# Shaping a nanobody against a SAR202 ester cyclase

The surface this nanobody covers is a largely hydrophobic patch on an ester cyclase from the SAR202 cluster. Helices bearing alanine and methionine form its floor, bordered by a proline-rich loop and a loop carrying glutamate, phenylalanine and threonine.

Target sequence: MSEENKAIARRWNRIFEGQASEADAIIAPNIVYHDAPPGIPAGPEGVKAWAAMFEPLAGMRVEDEFYIAEGDIVIGRFVGKATHSNEFTGVPATGNQISVSGVNIFRISGGKIVEHWVNYDAMGLMQQIGAIPDSG

Starting nanobody: QVQLQESGGGLVQAGGSLRLSCAASGSTFGIFLMGWYRQAPGKQRELVAHSFYRDVTYYADSVKGRFTISRDNAKNTVYLQMNSLKPEDTAVYYCNAVRLNGFLGYEEYWGQGTQVTVSS

Predicted complex (target, then binder):
């Protein structure tokens, strides 16, 4: 049960690595995206659109470092890595290596994700691509 | 701080075509999504099409195969080519943009709208 749910959490990461069809298998039609950008589509199409936002970052890999699971909730701490080799959000390519950490939270019912939360280091991402100053 | 300006609306016969444009100006750094919504009288605003960075697109079912969204990032401009127009496409069309602001936030911006009227 919890291992099956952790496996679903790992498949979420594959969507952001370019395996968008995984969404059709693991995302409930009635999913609630708590932290997604405004205006993304409902259901599995939502995470496909969200992942497309990061497509310009080359070689995206997302690995979970550990999980905490209790009941129908899975929490996964992740590190996403990529290369800033294309224009991203209006910022010209820098060639910089990107490493961004975060935490995904999933509620899983019937083998599908029905709720998703995330916090990730968007400030660090913007600093690493040179879009804003380092905090020091 | 982002201003969106729509153009290209008007009156057209059923079966005709129109091309809408929306140019973003101001603090356009960080925009990753531009798109179109529409609102008919007495109805809620509904998504028509989104253009995510580069060529990734999404369309509402009601417009698939008839409408094409495209984007010119150098001009910060999004286009909506509307073919095979039907009276039910009559609405005010609103441009939308979403910007990432670096503080874990998304900022959403809207244009003033442009009227599209399709006569039968």
């Amino acid at each position: 049960m919890s291992e099956e749910n952790k496996a679903i959490a790992r498949r979420w990461n594959r969507i952001f690595e370019g395996q968008a069809s995984e969404a059709d298998a693991i995302i409930a039609p009635n999913i609630v995206y708590h932290d997604a950008p405004p205006g993304i589509p409902a259901g599995p199409e939502g995470v496909k659109a969200w992942a497309a936002m990061f497509e310009p970052l080359a070689g995206m890999r997302v690995e979970d470092e550990f999980y905490i699971a209790e009941g129908d909730i899975v929490i996964g701490r992740f590190v996403g890595k990529a290369t800033h080799s294309n224009e991203f959000t209006g910022v010209p390519a820098t060639g910089n290596q990107i490493s961004v950490s975060g935490v995904n939270i999933f509620r899983i019912s019937g083998g599908k994700i029905v709720e998703h939360w995330v916090n990730y280091d968007a400030m660090g991402l913007m600093q690493q691509i040179g879009a804003i100053p380092d905090s020091g | 701080q982002v201003q969106l300006q729509e153009s290209g609306g008007g009156l057209v016969q059923a079966g005709g075509s129109l091309r809408l444009s929306c140019a973003a100006s101001g603090s356009t750094f960080g925009i990753f999504l531009m798109g179109w919504y529409r609102q008919a009288p007495g109805k809620q605003r509904e998504l028509v099409a989104h253009s995510f960075y580069r060529d990734v697109t999404y369309y509402a079912d009601s417009v698939k195969g008839r409408f094409t969204i495209s984007r010119d990032n150098a001009k910060n401009t999004v286009y909506l080519q509307m073919n095979s127009l039907k009276p039910e496409d009559t609405a005010v069309y609103y441009c939308n943009a979403v910007r990432l602001n670096g503080f874990l936030g998304y900022e959403e911006y809207w244009g003033q709208g442009t009227q599209v009227t399709v006569s039968s």

All structures and binding effects here come from computation, not measurement. Residues are numbered sequentially along each chain, without an antibody numbering scheme. Mutations are always in the nanobody, and each mutant is compared with the template, the best design so far.

## CDR3 and the proline-rich loop

As a variant of the starting template, V98L+Y106I is a weaker predicted binder. In the template, V98 rests on target P38, and the Y106 ring covers target A36, P37 and P38. The mutant yields no reliable pose, so its contacts are unknown. Aromatic rings stack well on proline, and losing one may be costly.

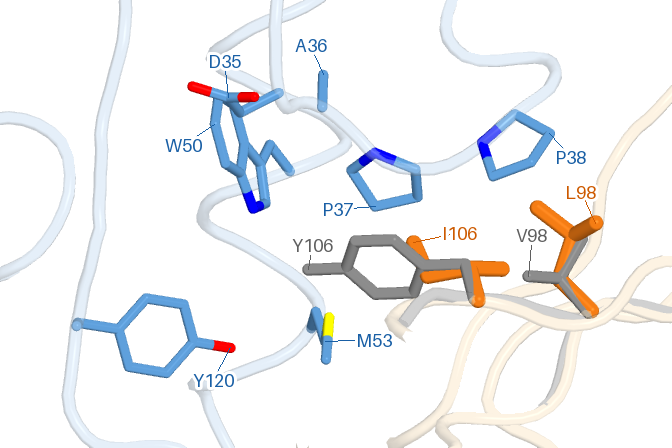
V98L+Y106I laid onto the template's pose near target P37 and P38, with old side chains gray, new ones orange and target residues blue. The close-ups each come from a single predicted structure, whose polar contacts are dashed; the text counts only contacts that most of the models share.

The short version for L33Y+Y106W: better predicted binding. L33 only grazes target P38, whereas Y33 hydrogen-bonds to the target backbone at P38 and G39 and packs against M53. W106 keeps the tyrosine's packing and adds a hydrogen bond to the backbone of target D35. Nanobody F29 and F32 also gain hydrophobic contacts. Both new side chains pair a broad ring with a hydrogen-bond donor, which plausibly suits a loop offering prolines and exposed backbone. Both mutations enter the template.

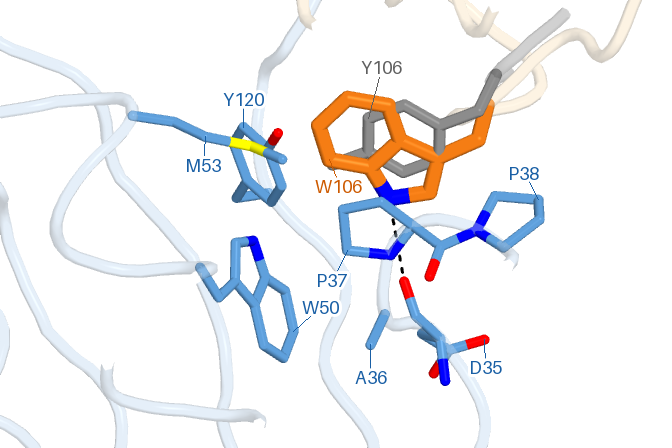
Y106W beside target D35, A36, P37 and P38.

Predicted affinity after Y58F+W106Y is reduced. F58 packs on target P41 and A49 just as Y58 does. Y106 still covers the prolines, but trades the D35 backbone bond for one to target W50, and nanobody F29 leaves target I132. Tryptophan may be the better fit, although the hydroxyl lost at 58 could also matter.

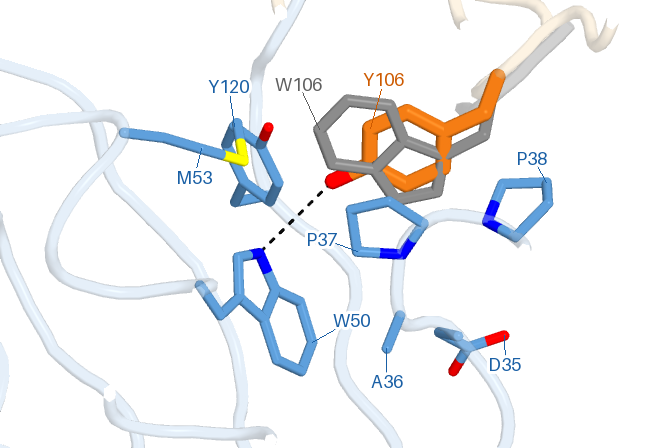
W106Y among target D35, P37, P38 and W50.

## CDR2, CDR3 and the helical floor

Mutant F52L+Y53M has sharply diminished binding in the model. The template's F52 lies on target I40, A49 and M53, while Y53 packs on target P56 and F88 and bonds to the backbone of E87 and F88. No dependable pose emerges for the mutant. Removing neighboring rings together may take away too much packing surface.

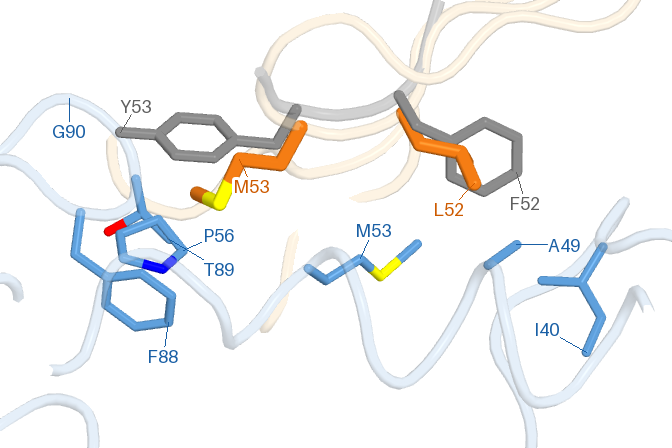
F52L+Y53M laid onto the template's pose near target A49, M53, P56 and F88.

The computed outcome of V98I+L100F for target engagement is a loss. I98 keeps the valine's contact with target P38. L100 touches target A122, and F100 extends this to Y120, L125 and M126, but nanobody F32 loses target F54. The contacts do not clearly explain the loss; touching more residues need not mean fitting better.

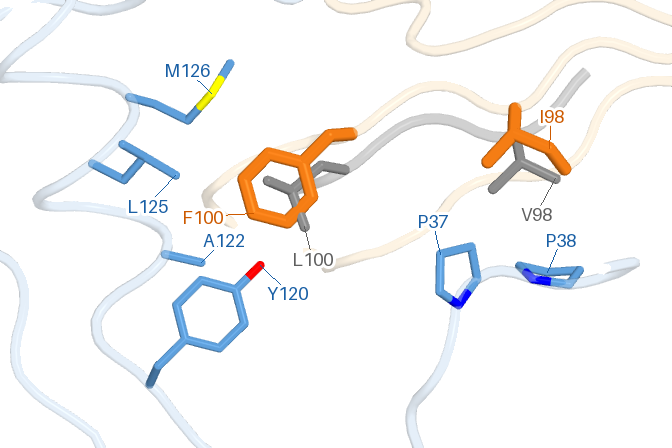
V98I+L100F with target P38, Y120, A122, L125 and M126.

As a variant of the template, H50T+Y53K is expected to bind more weakly. H50 hydrogen-bonds to the backbone of target G39, whereas the shorter T50 merely brushes P41. K53 replaces the tyrosine's packing and backbone bonds with a salt bridge to target E55. The pose shifts, making some new contacts but pulling nanobody F32 off target M53 and F54. An exposed salt bridge competes with water and may not repay these losses.

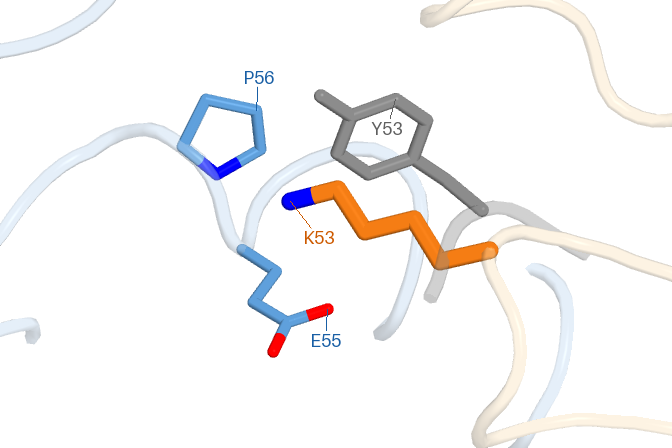
Y53K near target E55 and P56, with the old binder laid onto the new pose.

## CDR1 and its neighboring loops

In short, I31A+F103R is predicted to bind better. The small A31 packs against target T89, which I31 hardly reaches. F103 sits on target M123, while R103 packs on I132. The pose shifts: Y33 now bonds to the backbone of target M53, Y53 meets target E55 and W106 reaches target M53, while F29 and F32 give up contacts. The gain may come from this reseating as a whole. Both mutations are carried forward.

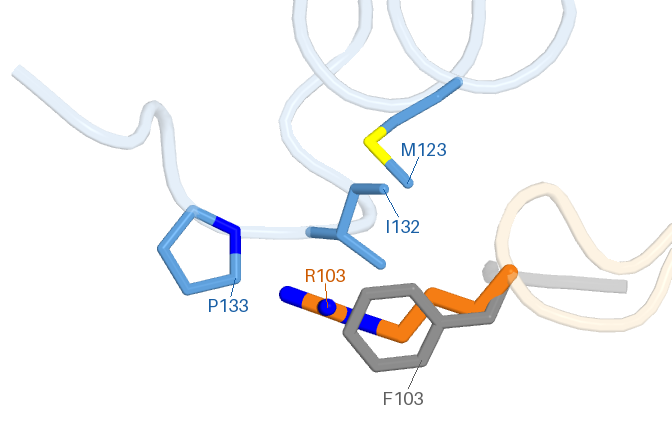
F103R near target M123, I132 and P133, with the old binder laid onto the new pose.

Modelled affinity after A31S+Y58F is reduced. The more polar S31 only skims target T89 and G90, and W106 loses target F54. F58 retains the tyrosine's packing on target P41 and E45. Looser packing at 31 is a plausible cause, but Y58F has now appeared in two mutants predicted to be weaker and cannot be cleared.

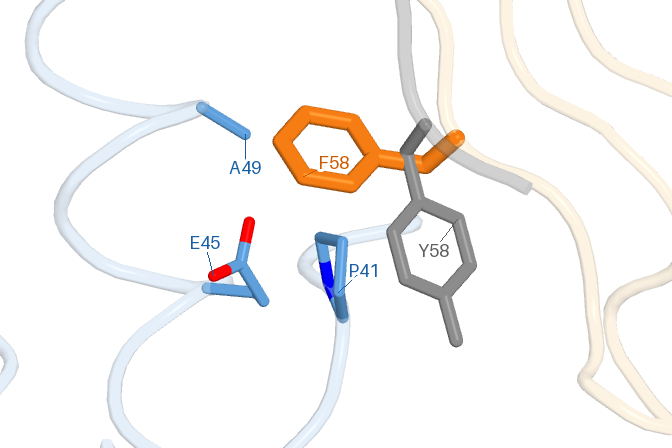
Y58F beside target P41, E45 and A49.

Mutant G30L+Y33M shows greatly diminished predicted binding. G30 lies just within reach of target E87 and G90, and Y33 both packs on target M53 and bonds to its backbone. The mutant cannot be placed with confidence. Methionine lacks the hydroxyl for that bond, and leucine may crowd the spot that glycine occupies.

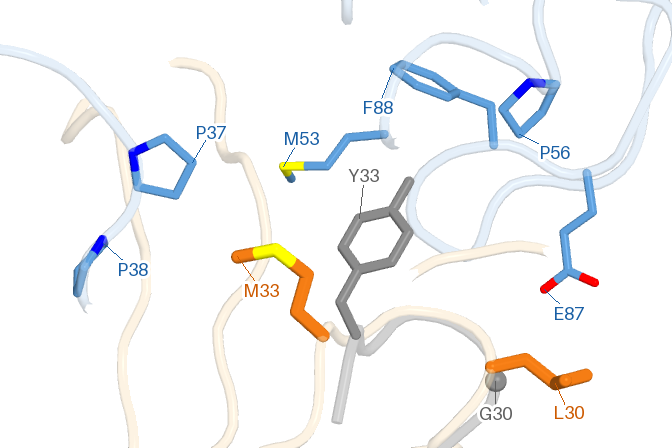
G30L+Y33M with target P38, M53, E87 and F88.

For F52I+G102R, the predicted outcome is a loss of engagement. I52 keeps the phenylalanine's contacts with target A49 and M53 and adds A52. R102 packs on target M126 and A131, where glycine makes only glancing contact. Nanobody H50 and L104 gain contacts, while W106 loses target F54. These changes leave the result unexplained, though a charge beside hydrophobic residues may be unfavorable.

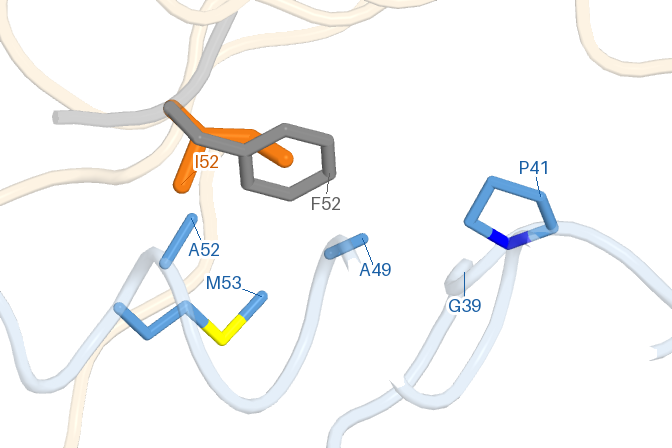
F52I over target A49, A52 and M53.

As a variant of the template, Y53G+L100M is predicted to be about equally effective. G53 gives up the tyrosine's packing on target E55 and P56. L100 touches target F88, whereas M100 reaches F54, L125 and M126. Nanobody F52 and G102 also gain contacts, and W106 loses target F54. Gains may offset losses, and the ring at 53 appears dispensable in this setting. The template stays unchanged.

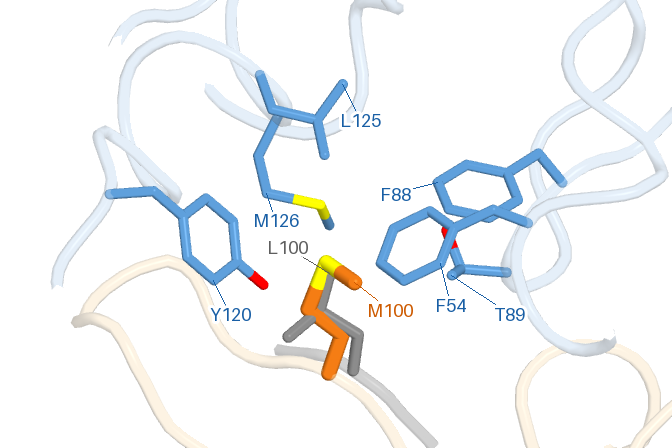
L100M among target F54, F88, L125 and M126.

## The tip and flanks of CDR3

The short version for L104G+G105E: much better predicted binding. Neither L104 nor G105 touches the target consistently. Afterwards, G104 just grazes target A122 and M126, E105 still has no stable partner, and L100 gains target T89. So little new contact hardly explains so large a gain. Moving the glycine may let CDR3 bend more favorably, while dropping an idle leucine may spare an exposed hydrophobic group. Both mutations join the template.

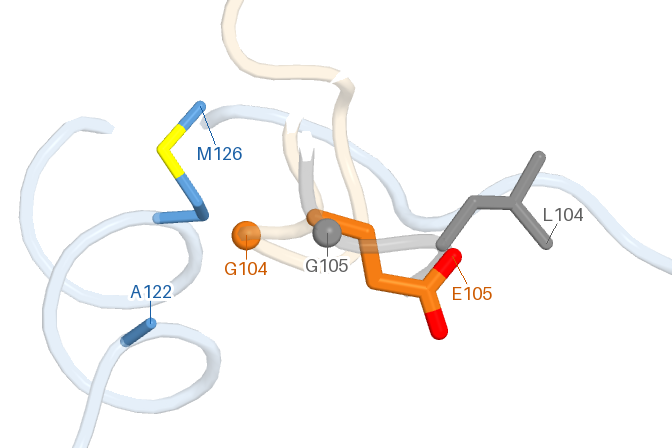
L104G+G105E near target A122 and M126, with the old binder laid onto the new pose.

Predicted affinity after Y33E+R103H is strongly reduced. E33 still touches target M53 but loses the backbone bond. R103 and H103 both make only marginal contact near target M123, and L100 loses target T89. Position 33 is the likelier cause: a carboxylate cannot donate a hydrogen bond and is poorly suited to lying against methionine.

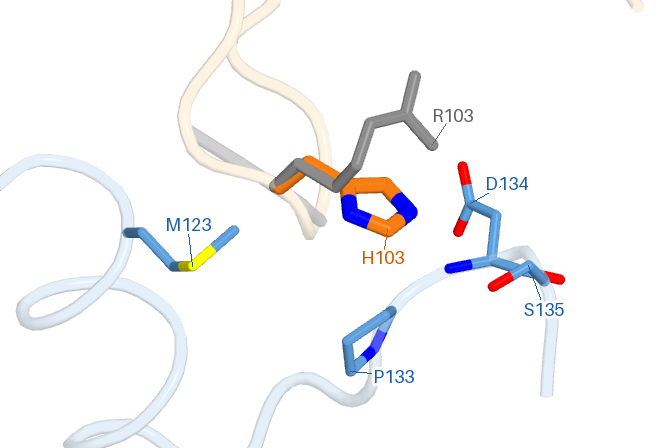
R103H near target M123, P133 and D134.

Mutant G30S+L100M has enhanced binding in the model. G30 has no lasting contact, whereas S30 hydrogen-bonds to target E87. M100 keeps the leucine's packing on target F88, T89 and M126, adds F54, and bonds through its backbone to T89. Flexible methionine seems suited to this hydrophobic recess. However, L100M brought no net gain alongside Y53G on an earlier template, so the credit belongs to the pair, which is carried forward.

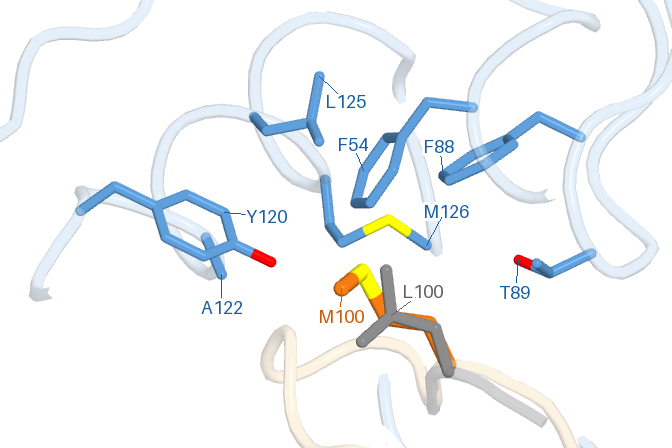
L100M among target F54, F88, T89 and M126.

The computed outcome of R99A+E108D is a large loss of engagement. R99 only brushes target T89 and A99 has no consistent contact, while D108 packs on target P38 as E108 does. Yet the pose shifts. Nanobody F32 gains packing, but A31 leaves target T89, L47 leaves target P41, and Y33 loses its backbone bond to target M53. The original residues may help hold CDR3 in shape.

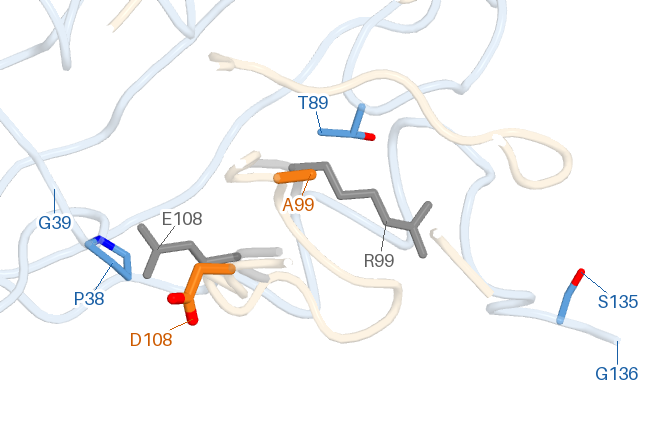
R99A+E108D with target P38, G39 and T89.

## What this surface asks of a binder

The best design carries G30S+I31A+L33Y+L100M+F103R+L104G+G105E+Y106W. It is predicted to bind far better than the start, with a confidently modelled interface.

Final nanobody: QVQLQESGGGLVQAGGSLRLSCAASGSTFSAFYMGWYRQAPGKQRELVAHSFYRDVTYYADSVKGRFTISRDNAKNTVYLQMNSLKPEDTAVYYCNAVRMNGRGEWEEYWGQGTQVTVSS

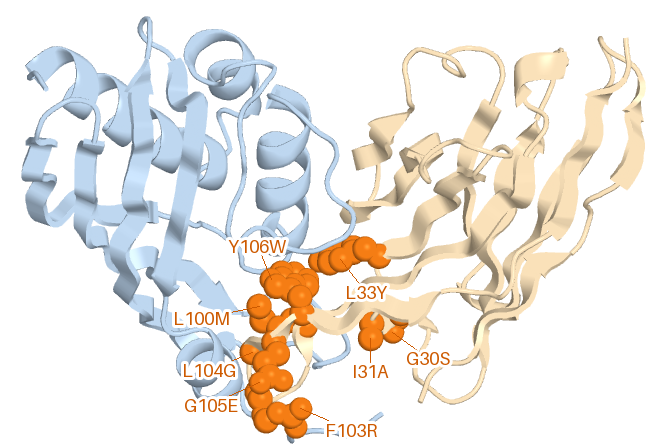
The final complex, with the target pale blue, the binder pale orange and side chains that differ from the start as orange spheres.

Because the mutations come in pairs, preferences at single positions remain inferences. The predictions favor aromatic residues around target M53 and the proline-rich loop: tyrosine at 33 for packing and a backbone bond, tryptophan at 106 across target P37, P38, M53 and F54, and phenylalanine at 52. Nanobody H50, Y58 and V98 complete the cover from target P38 to P41.

Against target E87 and T89, the predictions favor small residues, serine at 30 and alanine at 31, with methionine at 100 reaching between target F54, F88 and M126. In CDR3 they also favor R103, G104 and E105 and keeping R99 and E108, perhaps for loop shape.

They argue against replacing the rings at 33, 52 or 106 with aliphatic or charged side chains, and against adding bulk at 30 or 102. Extra contacts or a new salt bridge do not by themselves signal better predicted binding.